Client: An exposed tryptophan stands out on a strand of my target, a bacterial single-stranded DNA-binding protein, and a 72-residue helical minibinder is modelled against it.

Target: MAGSVNKVILIGNLGKDPEIRVLENGTKLARFSIATSENYTDKTTGERRDITDWHNIVVWRGLADVVEKYLTKGQKVYIEGKLKTRSWQDEAGATKYSTEVVADNMTMLSSKSENTNSSKQPDFNTGNTPEKPKPMSGGLSEDDDDDLPF

Starting binder: SPEESEEEALALFFMAGTLLDYLLERGDSPEIRRAERAFRELSRAIGRGADEETVERKFDRFVRAFDRAERQ

This is the structural model for those sequences.
Amino acid sequence: MAGSVNKVILIGNLGKDPEIRVLENGTKLARFSIATSENYTDKTTGERRDITDWHNIVVWRGLADVVEKYLTKGQKVYIEGKLKTRSWQDEAGATKYSTEVVADNMTMLSSKSENTNSSKQPDFNTGNTPEKPKPMSGGLSEDDDDDLPF
Amino acid sequence: SPEESEEEALALFFMAGTLLDYLLERGDSPEIRRAERAFRELSRAIGRGADEETVERKFDRFVRAFDRAERQ
């Protein structure tokens, strides 16, 4: 079928360290998820709402090497790839679906996470509660109505 | 935990599917058909909620079939 396009472009932050598999023949695969967030105001209630979507990413071979060596929880990446939906039948005969991104290009955008809201890694093994950061004087750009950075 | 097992099983399923897609782009051969059968067995194990050990065994069987097909 000519004329189809299947292309995904994402920028987001990892939610946890990637899962790595090395097969007996040396082939490497990696899987991780990244979060994208969108903020809007509900027109009826005036409330600010954050919507976070999680996207599962699979890479293999050379990209999986980069993921294993360099990618950890919280880091921001640029991803290009394709949507892939796989289906299976459960015991009742119902078809189940899952969709992930198979990436063919990746660029690391942050070595220390440019998440400006952040963060103090709240998932320290001590259960540390994040403390509010002190307001900084001299903000370079004004935060305004929509607060998610960038 | 049951949630982590389901997530791991789905990860193996997608990894295997990615490898199978690569094989299918190369054509059709007895080795590729054998890899497809192994993938379907993994898919069935996922569908019936098989335990982690069973899913891993089906994944490993698929990997061996993939390796043979790739060498062709």

Consultant: That is the target's W88, part of a site made mostly of strands and faced mainly by the binder's helix 1. Every structure here comes from a model, and every effect on binding is computed from those structures rather than measured.

Client: The first step is A11I+T18V, in helix 1. A11 touches the target's R31, while T18 only grazes its V58, W60, R86 and V102. Is the predicted effect on affinity enhancing, neutral or detrimental?

Consultant: Enhancing, so both mutations enter the running best. I11 still meets R31, and V18 settles against V58, W60 and V102. Replacing a hydroxyl with a methyl plausibly suits that nonpolar patch, and isoleucine offers more surface to the arginine's hydrocarbon stem. Since they change together, neither can take the credit alone.

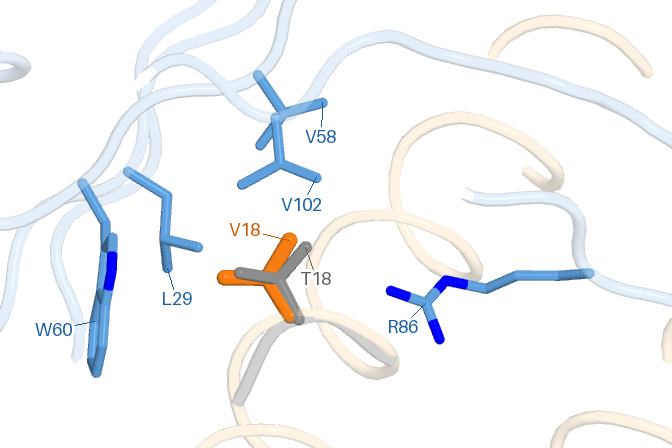
T18V among the target's L29, V58, W60, R86 and V102, with the old side chain gray, the new one orange and target residues blue. The close-ups each come from a single predicted structure, whose polar contacts are dashed; the text follows the consensus of the predictions, so the two can differ.

Client: E8, in helix 1, has no lasting contact with the target. What happens to predicted binding with E8Y?

Consultant: It likely goes up, and Y8 joins the running best. The tyrosine lies against the target's E19 and hydrogen-bonds to its R21. It probably helps both by adding contact and by removing a negative charge that sat near E19 in the starting design.

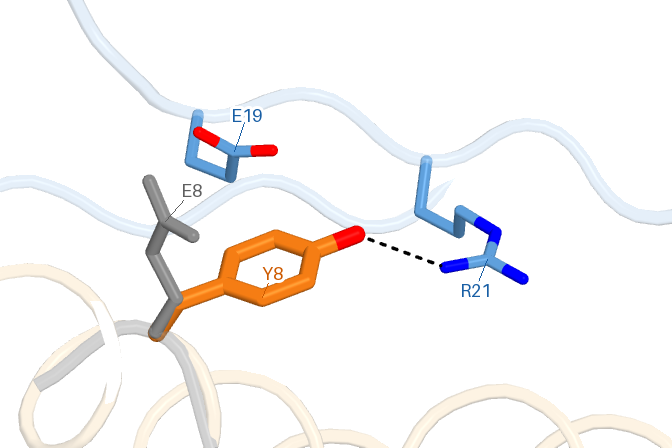
E8Y beside the target's E19 and R21.

Client: Y22, in helix 1, rests on the target's W60 and R61 and hydrogen-bonds to R61. Does Y22H give better predicted affinity than the running best?

Consultant: No, about equal, so Y22 stays. Histidine keeps the W60 contact and the hydrogen bond, though it packs less against R61. A smaller polar ring seems able to do the essential work.

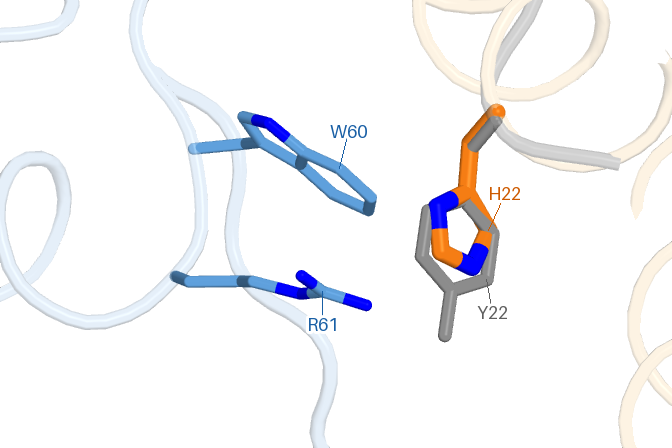
Y22H with the target's W60 and R61.

Client: Take I11Q+F14Y, in helix 1. I11 touches the target's E19 and R31, and F14 lies across its R86, S98, T99 and E100. How would you classify the predicted effect?

Consultant: Strongly detrimental, and neither mutation is kept. Q11 still reaches E19 and R31. Y14 hydrogen-bonds to S98 and touches R31 and E100, but leaves R86 and T99. Both mutations put polar groups into nonpolar side chains at the interface, which may be costly, but this pair cannot show which is responsible.

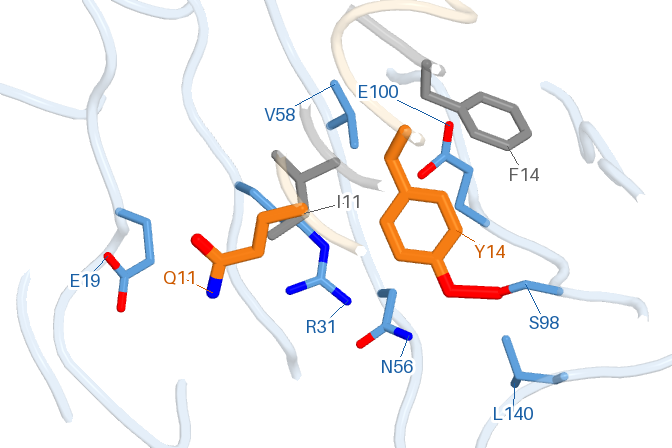
I11Q+F14Y near the target's E19, R31, S98 and E100.

Client: What becomes of binding with I11Q alone, again replacing the isoleucine against the target's E19 and R31?

Consultant: It is predicted to fall sharply, so I11 stays. Glutamine keeps only R31. Elsewhere, the binder's M15 loses the target's A30, L19 loses L29, and Y22 loses its hydrogen bond to R61. Position 11 apparently needs a nonpolar side chain to seat the helix, despite its charged neighbours. This mutation is enough to cause a large loss, which leaves the effect of F14Y unresolved.

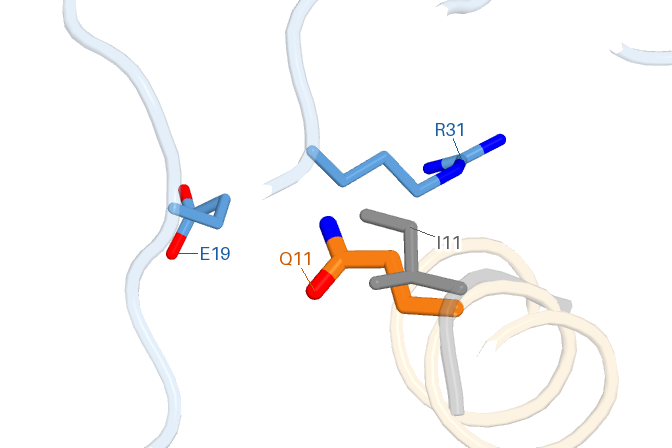
I11Q beside the target's E19 and R31.

Client: In helix 1, Y8 touches the target's E19 and hydrogen-bonds to R21, while L19 contacts its L29 and W60. Would Y8W+L19M beat the running best?

Consultant: No, predicted affinity is much poorer, and both are dropped. W8 leans on R21 without the hydrogen bond, and M19 trades L29 for L23 while keeping W60. The whole binder shifts: its F14 leaves the target's S98 and T99, and its D60 comes close to the similarly charged E24. The new shapes may fit the original placement badly, though I cannot separate their effects.

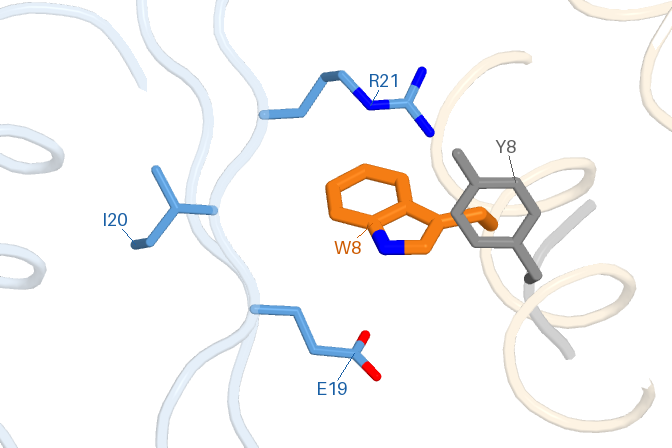
The Y8W mutation with the target's E19, I20 and R21.

Client: M15, in the middle of helix 1, contacts the target's R21, L29 and A30. Is M15Y expected to be enhancing, neutral or detrimental?

Consultant: Enhancing, and Y15 goes into the running best. Tyrosine keeps those contacts and extends to E19, R31 and V58. It also hydrogen-bonds to the E19 side chain and to the backbone of E19 and R31. The ring probably fills the space more fully while its hydroxyl finds polar partners, outweighing the binder's lost contact between V18 and the target's V58.

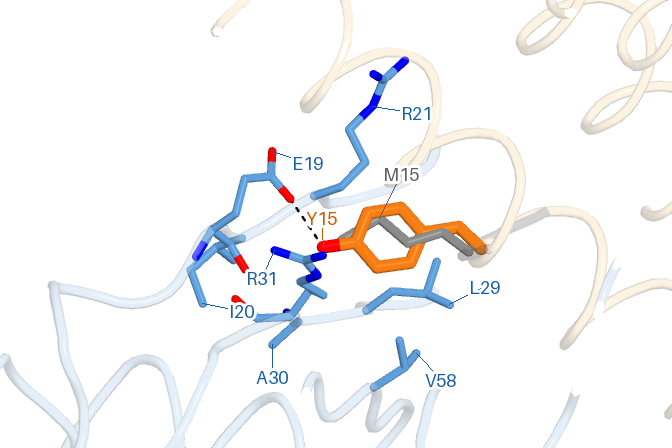
M15Y among the target's E19, R21, L29, A30, R31 and V58.

Client: E7, early in helix 1, forms salt bridges with the target's K16 and R31. Where does binding go with E7R?

Consultant: It likely goes far down, so E7 stays. The model finds no reliable placement for the binder, leaving no new contacts to describe. Reversing the charge presumably replaces attraction to that lysine and arginine with repulsion.

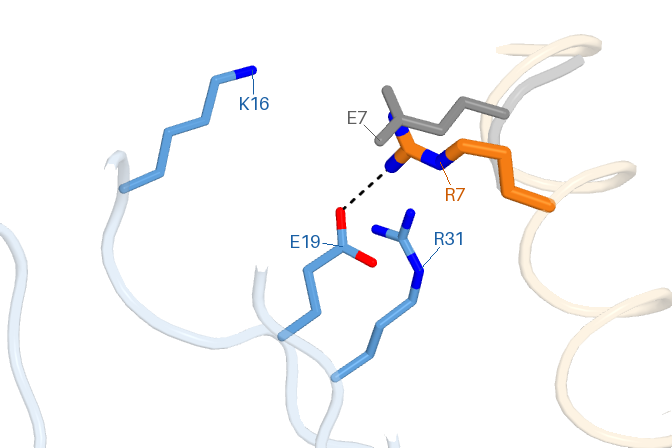
E7R with the target's K16, E19 and R31.

Client: R48, in helix 2, rests against E91 in a target loop. Does R48I improve on the running best?

Consultant: No, predicted affinity is about equal, and R48 remains. Isoleucine touches E91 too. The arginine makes no salt bridge there, which may be why its charge is dispensable.

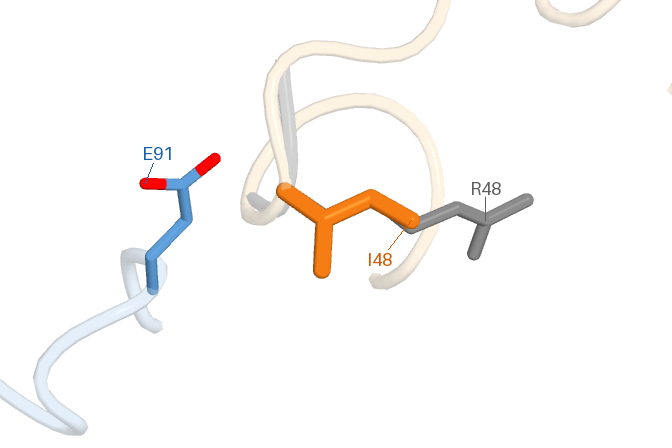
R48I beside the target's E91.

Client: Consider E4A+E7R, in helix 1. E4 has no persistent partner on the target, and E7 pairs with its K16 and R31. Which class does the prediction fall in?

Consultant: Detrimental, by a wide margin, and neither is kept. Again the bound arrangement is too uncertain to read. E7R does this alone, so the charge reversal is a sufficient explanation, and E4A brings no rescue.

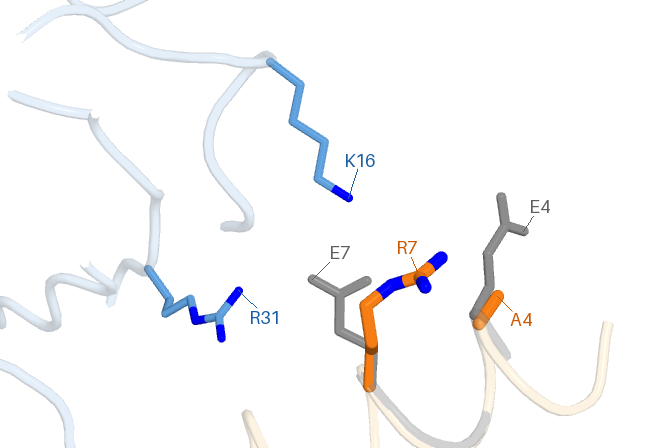
E4A+E7R laid onto the running best's pose, near the target's K16 and R31.

Client: R64, in helix 3, only brushes the target's E24. What happens to binding in the R64H variant?

Consultant: It likely stays put, and so does the running best. Histidine is just as loosely associated with E24, suggesting that this position at the rim contributes little.

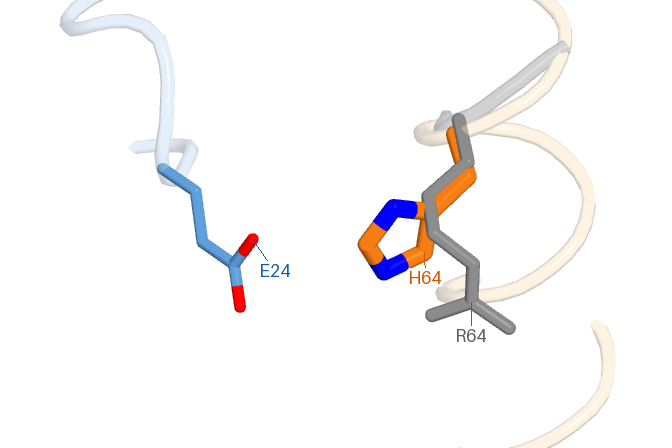
R64H near the target's E24.

Client: E70, in helix 3, makes a salt bridge with the target's R61. Does E70T give better affinity?

Consultant: No, the prediction is about equal, so E70 is retained. Threonine loses the bridge and finds no regular partner. An ion pair at the edge may be worth little because water competes for both charges.

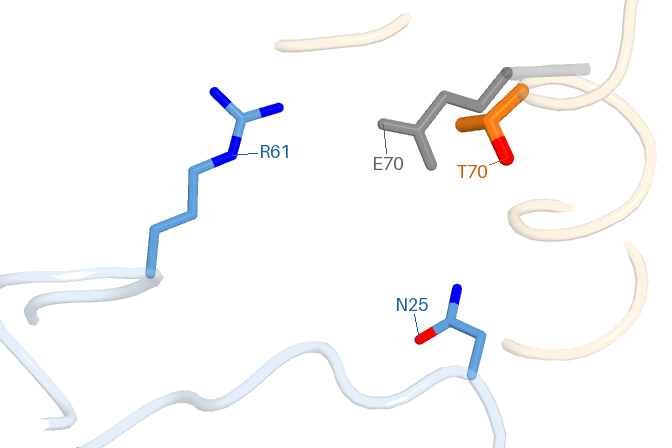
E70T with the target's N25 and R61.

Client: L10, in helix 1, sits against the target's W88. How do you classify L10D?

Consultant: Detrimental in the prediction, so L10 stays. Aspartate makes no sustained contact with the target. It is short and charged, and probably cannot replace leucine as a cover for the tryptophan ring.

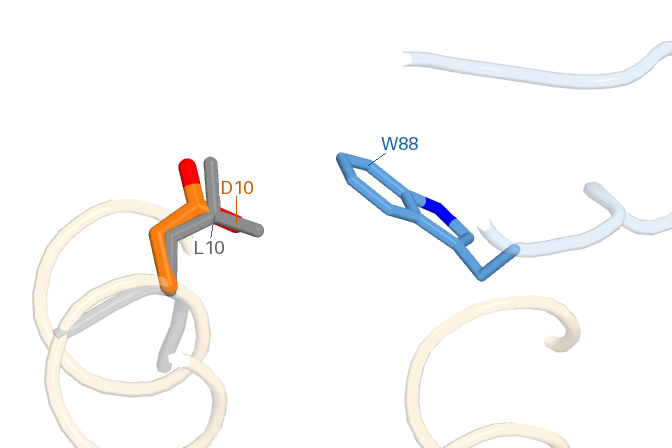
L10D beside the target's W88.

Client: D21, in helix 1, forms salt bridges with the target's K84 and R86. What does D21F do to binding?

Consultant: Predicted binding drops steeply, and D21 is kept. No trustworthy pose emerges. The likely cause is that a bulky, uncharged ring removes the partner of those positive side chains and may crowd them too.

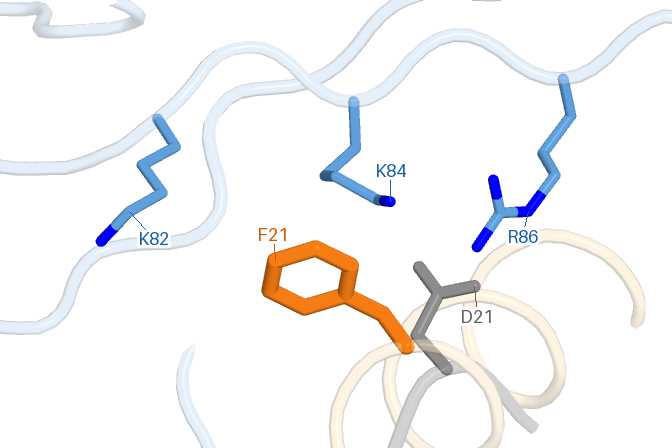
D21F with the target's K82, K84 and R86.

Client: F13, in helix 1, lies against the target's R86 and W88. Does F13V bind better than the running best?

Consultant: No, its predicted affinity is far poorer, so F13 remains. Valine holds no steady contact, and the binder's Y22 also stops packing against the target's R61. Being nonpolar is apparently not enough here: the side chain seems to need the reach and broad face of a ring.

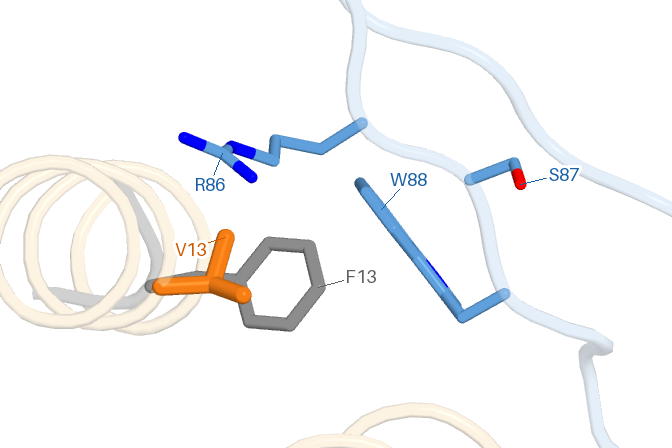
F13V near the target's R86, S87 and W88.

Client: Back in helix 2, R48 touches the target's E91. Would you call R48L enhancing, neutral or detrimental?

Consultant: Neutral, as predicted, leaving the running best unchanged. Leucine hardly reaches E91. With arginine, isoleucine and leucine all faring alike, this side chain's contact appears to matter little.

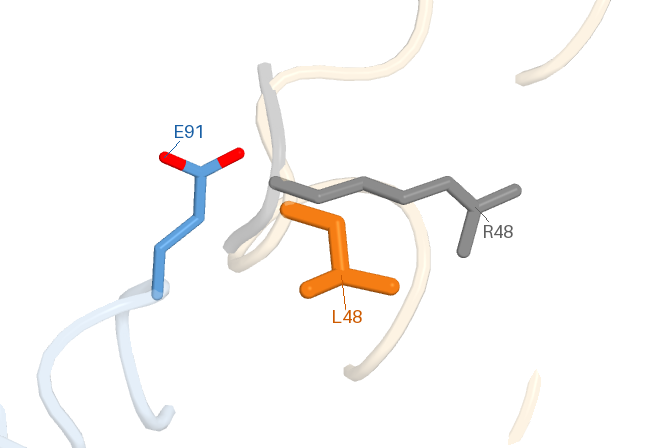
R48L beside the target's E91.

Client: F14, in helix 1, now spans the target's K84, R86, S98, T99 and E100. What happens to binding with F14K?

Consultant: It likely falls a long way, and F14 stays. The binder has no dependable placement in the model. Although E100 could offer an opposite charge, lysine gives up the flat ring and brings a positive charge near K84 and R86, which plausibly costs much more.

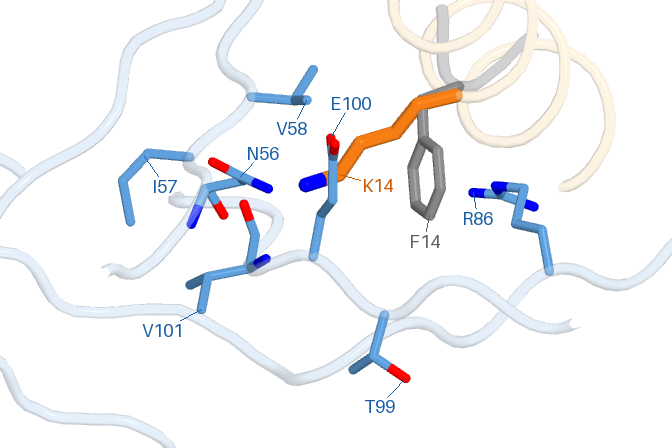
F14K laid onto the running best's pose, near the target's V58, R86, T99 and E100.

Client: Which design comes out best overall?

Consultant: The one carrying E8Y+A11I+M15Y+T18V. It is predicted to bind far better than the starting design, with a confidently modelled interface.

Final binder: SPEESEEYALILFFYAGVLLDYLLERGDSPEIRRAERAFRELSRAIGRGADEETVERKFDRFVRAFDRAERQ

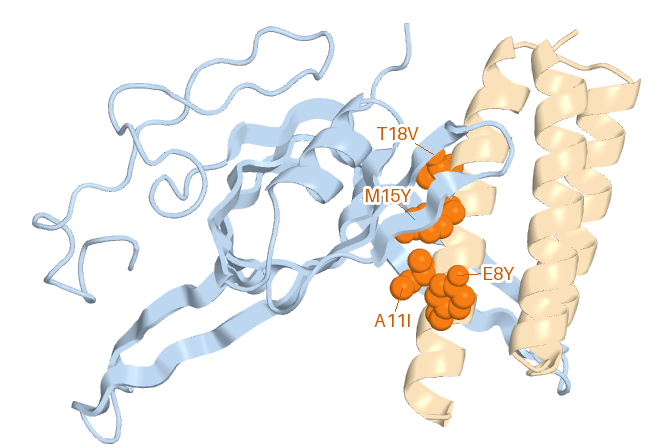
The final complex, with the target pale blue, the binder pale orange and the side chains that differ from the start as orange spheres.

Client: What does this target want from a binder?

Consultant: The predictions favor a helix that lays nonpolar and aromatic side chains across the strands, with acidic residues at either end of that patch. The binder's L10 and F13 cover the target's W88, and F14 spans the surface around R86 and E100. Position 11 favors a nonpolar side chain against R31. Valine at 18 fits beside W60 and V102, though its benefit is seen only together with I11. Tyrosines at 8 and 15 combine packing with hydrogen bonds around the target's E19 and R21. The binder's E7 should keep its negative charge for K16 and R31, and D21 likewise for K84 and R86.

The predictions argue against removing those acids, putting glutamine at 11 or charges at 10 and 14, shrinking F13, or combining W8 with M19. Position 22 accepts histidine as well as tyrosine, and the binder's positions 48, 64 and 70 tolerate the substitutions tried, with no predicted gain.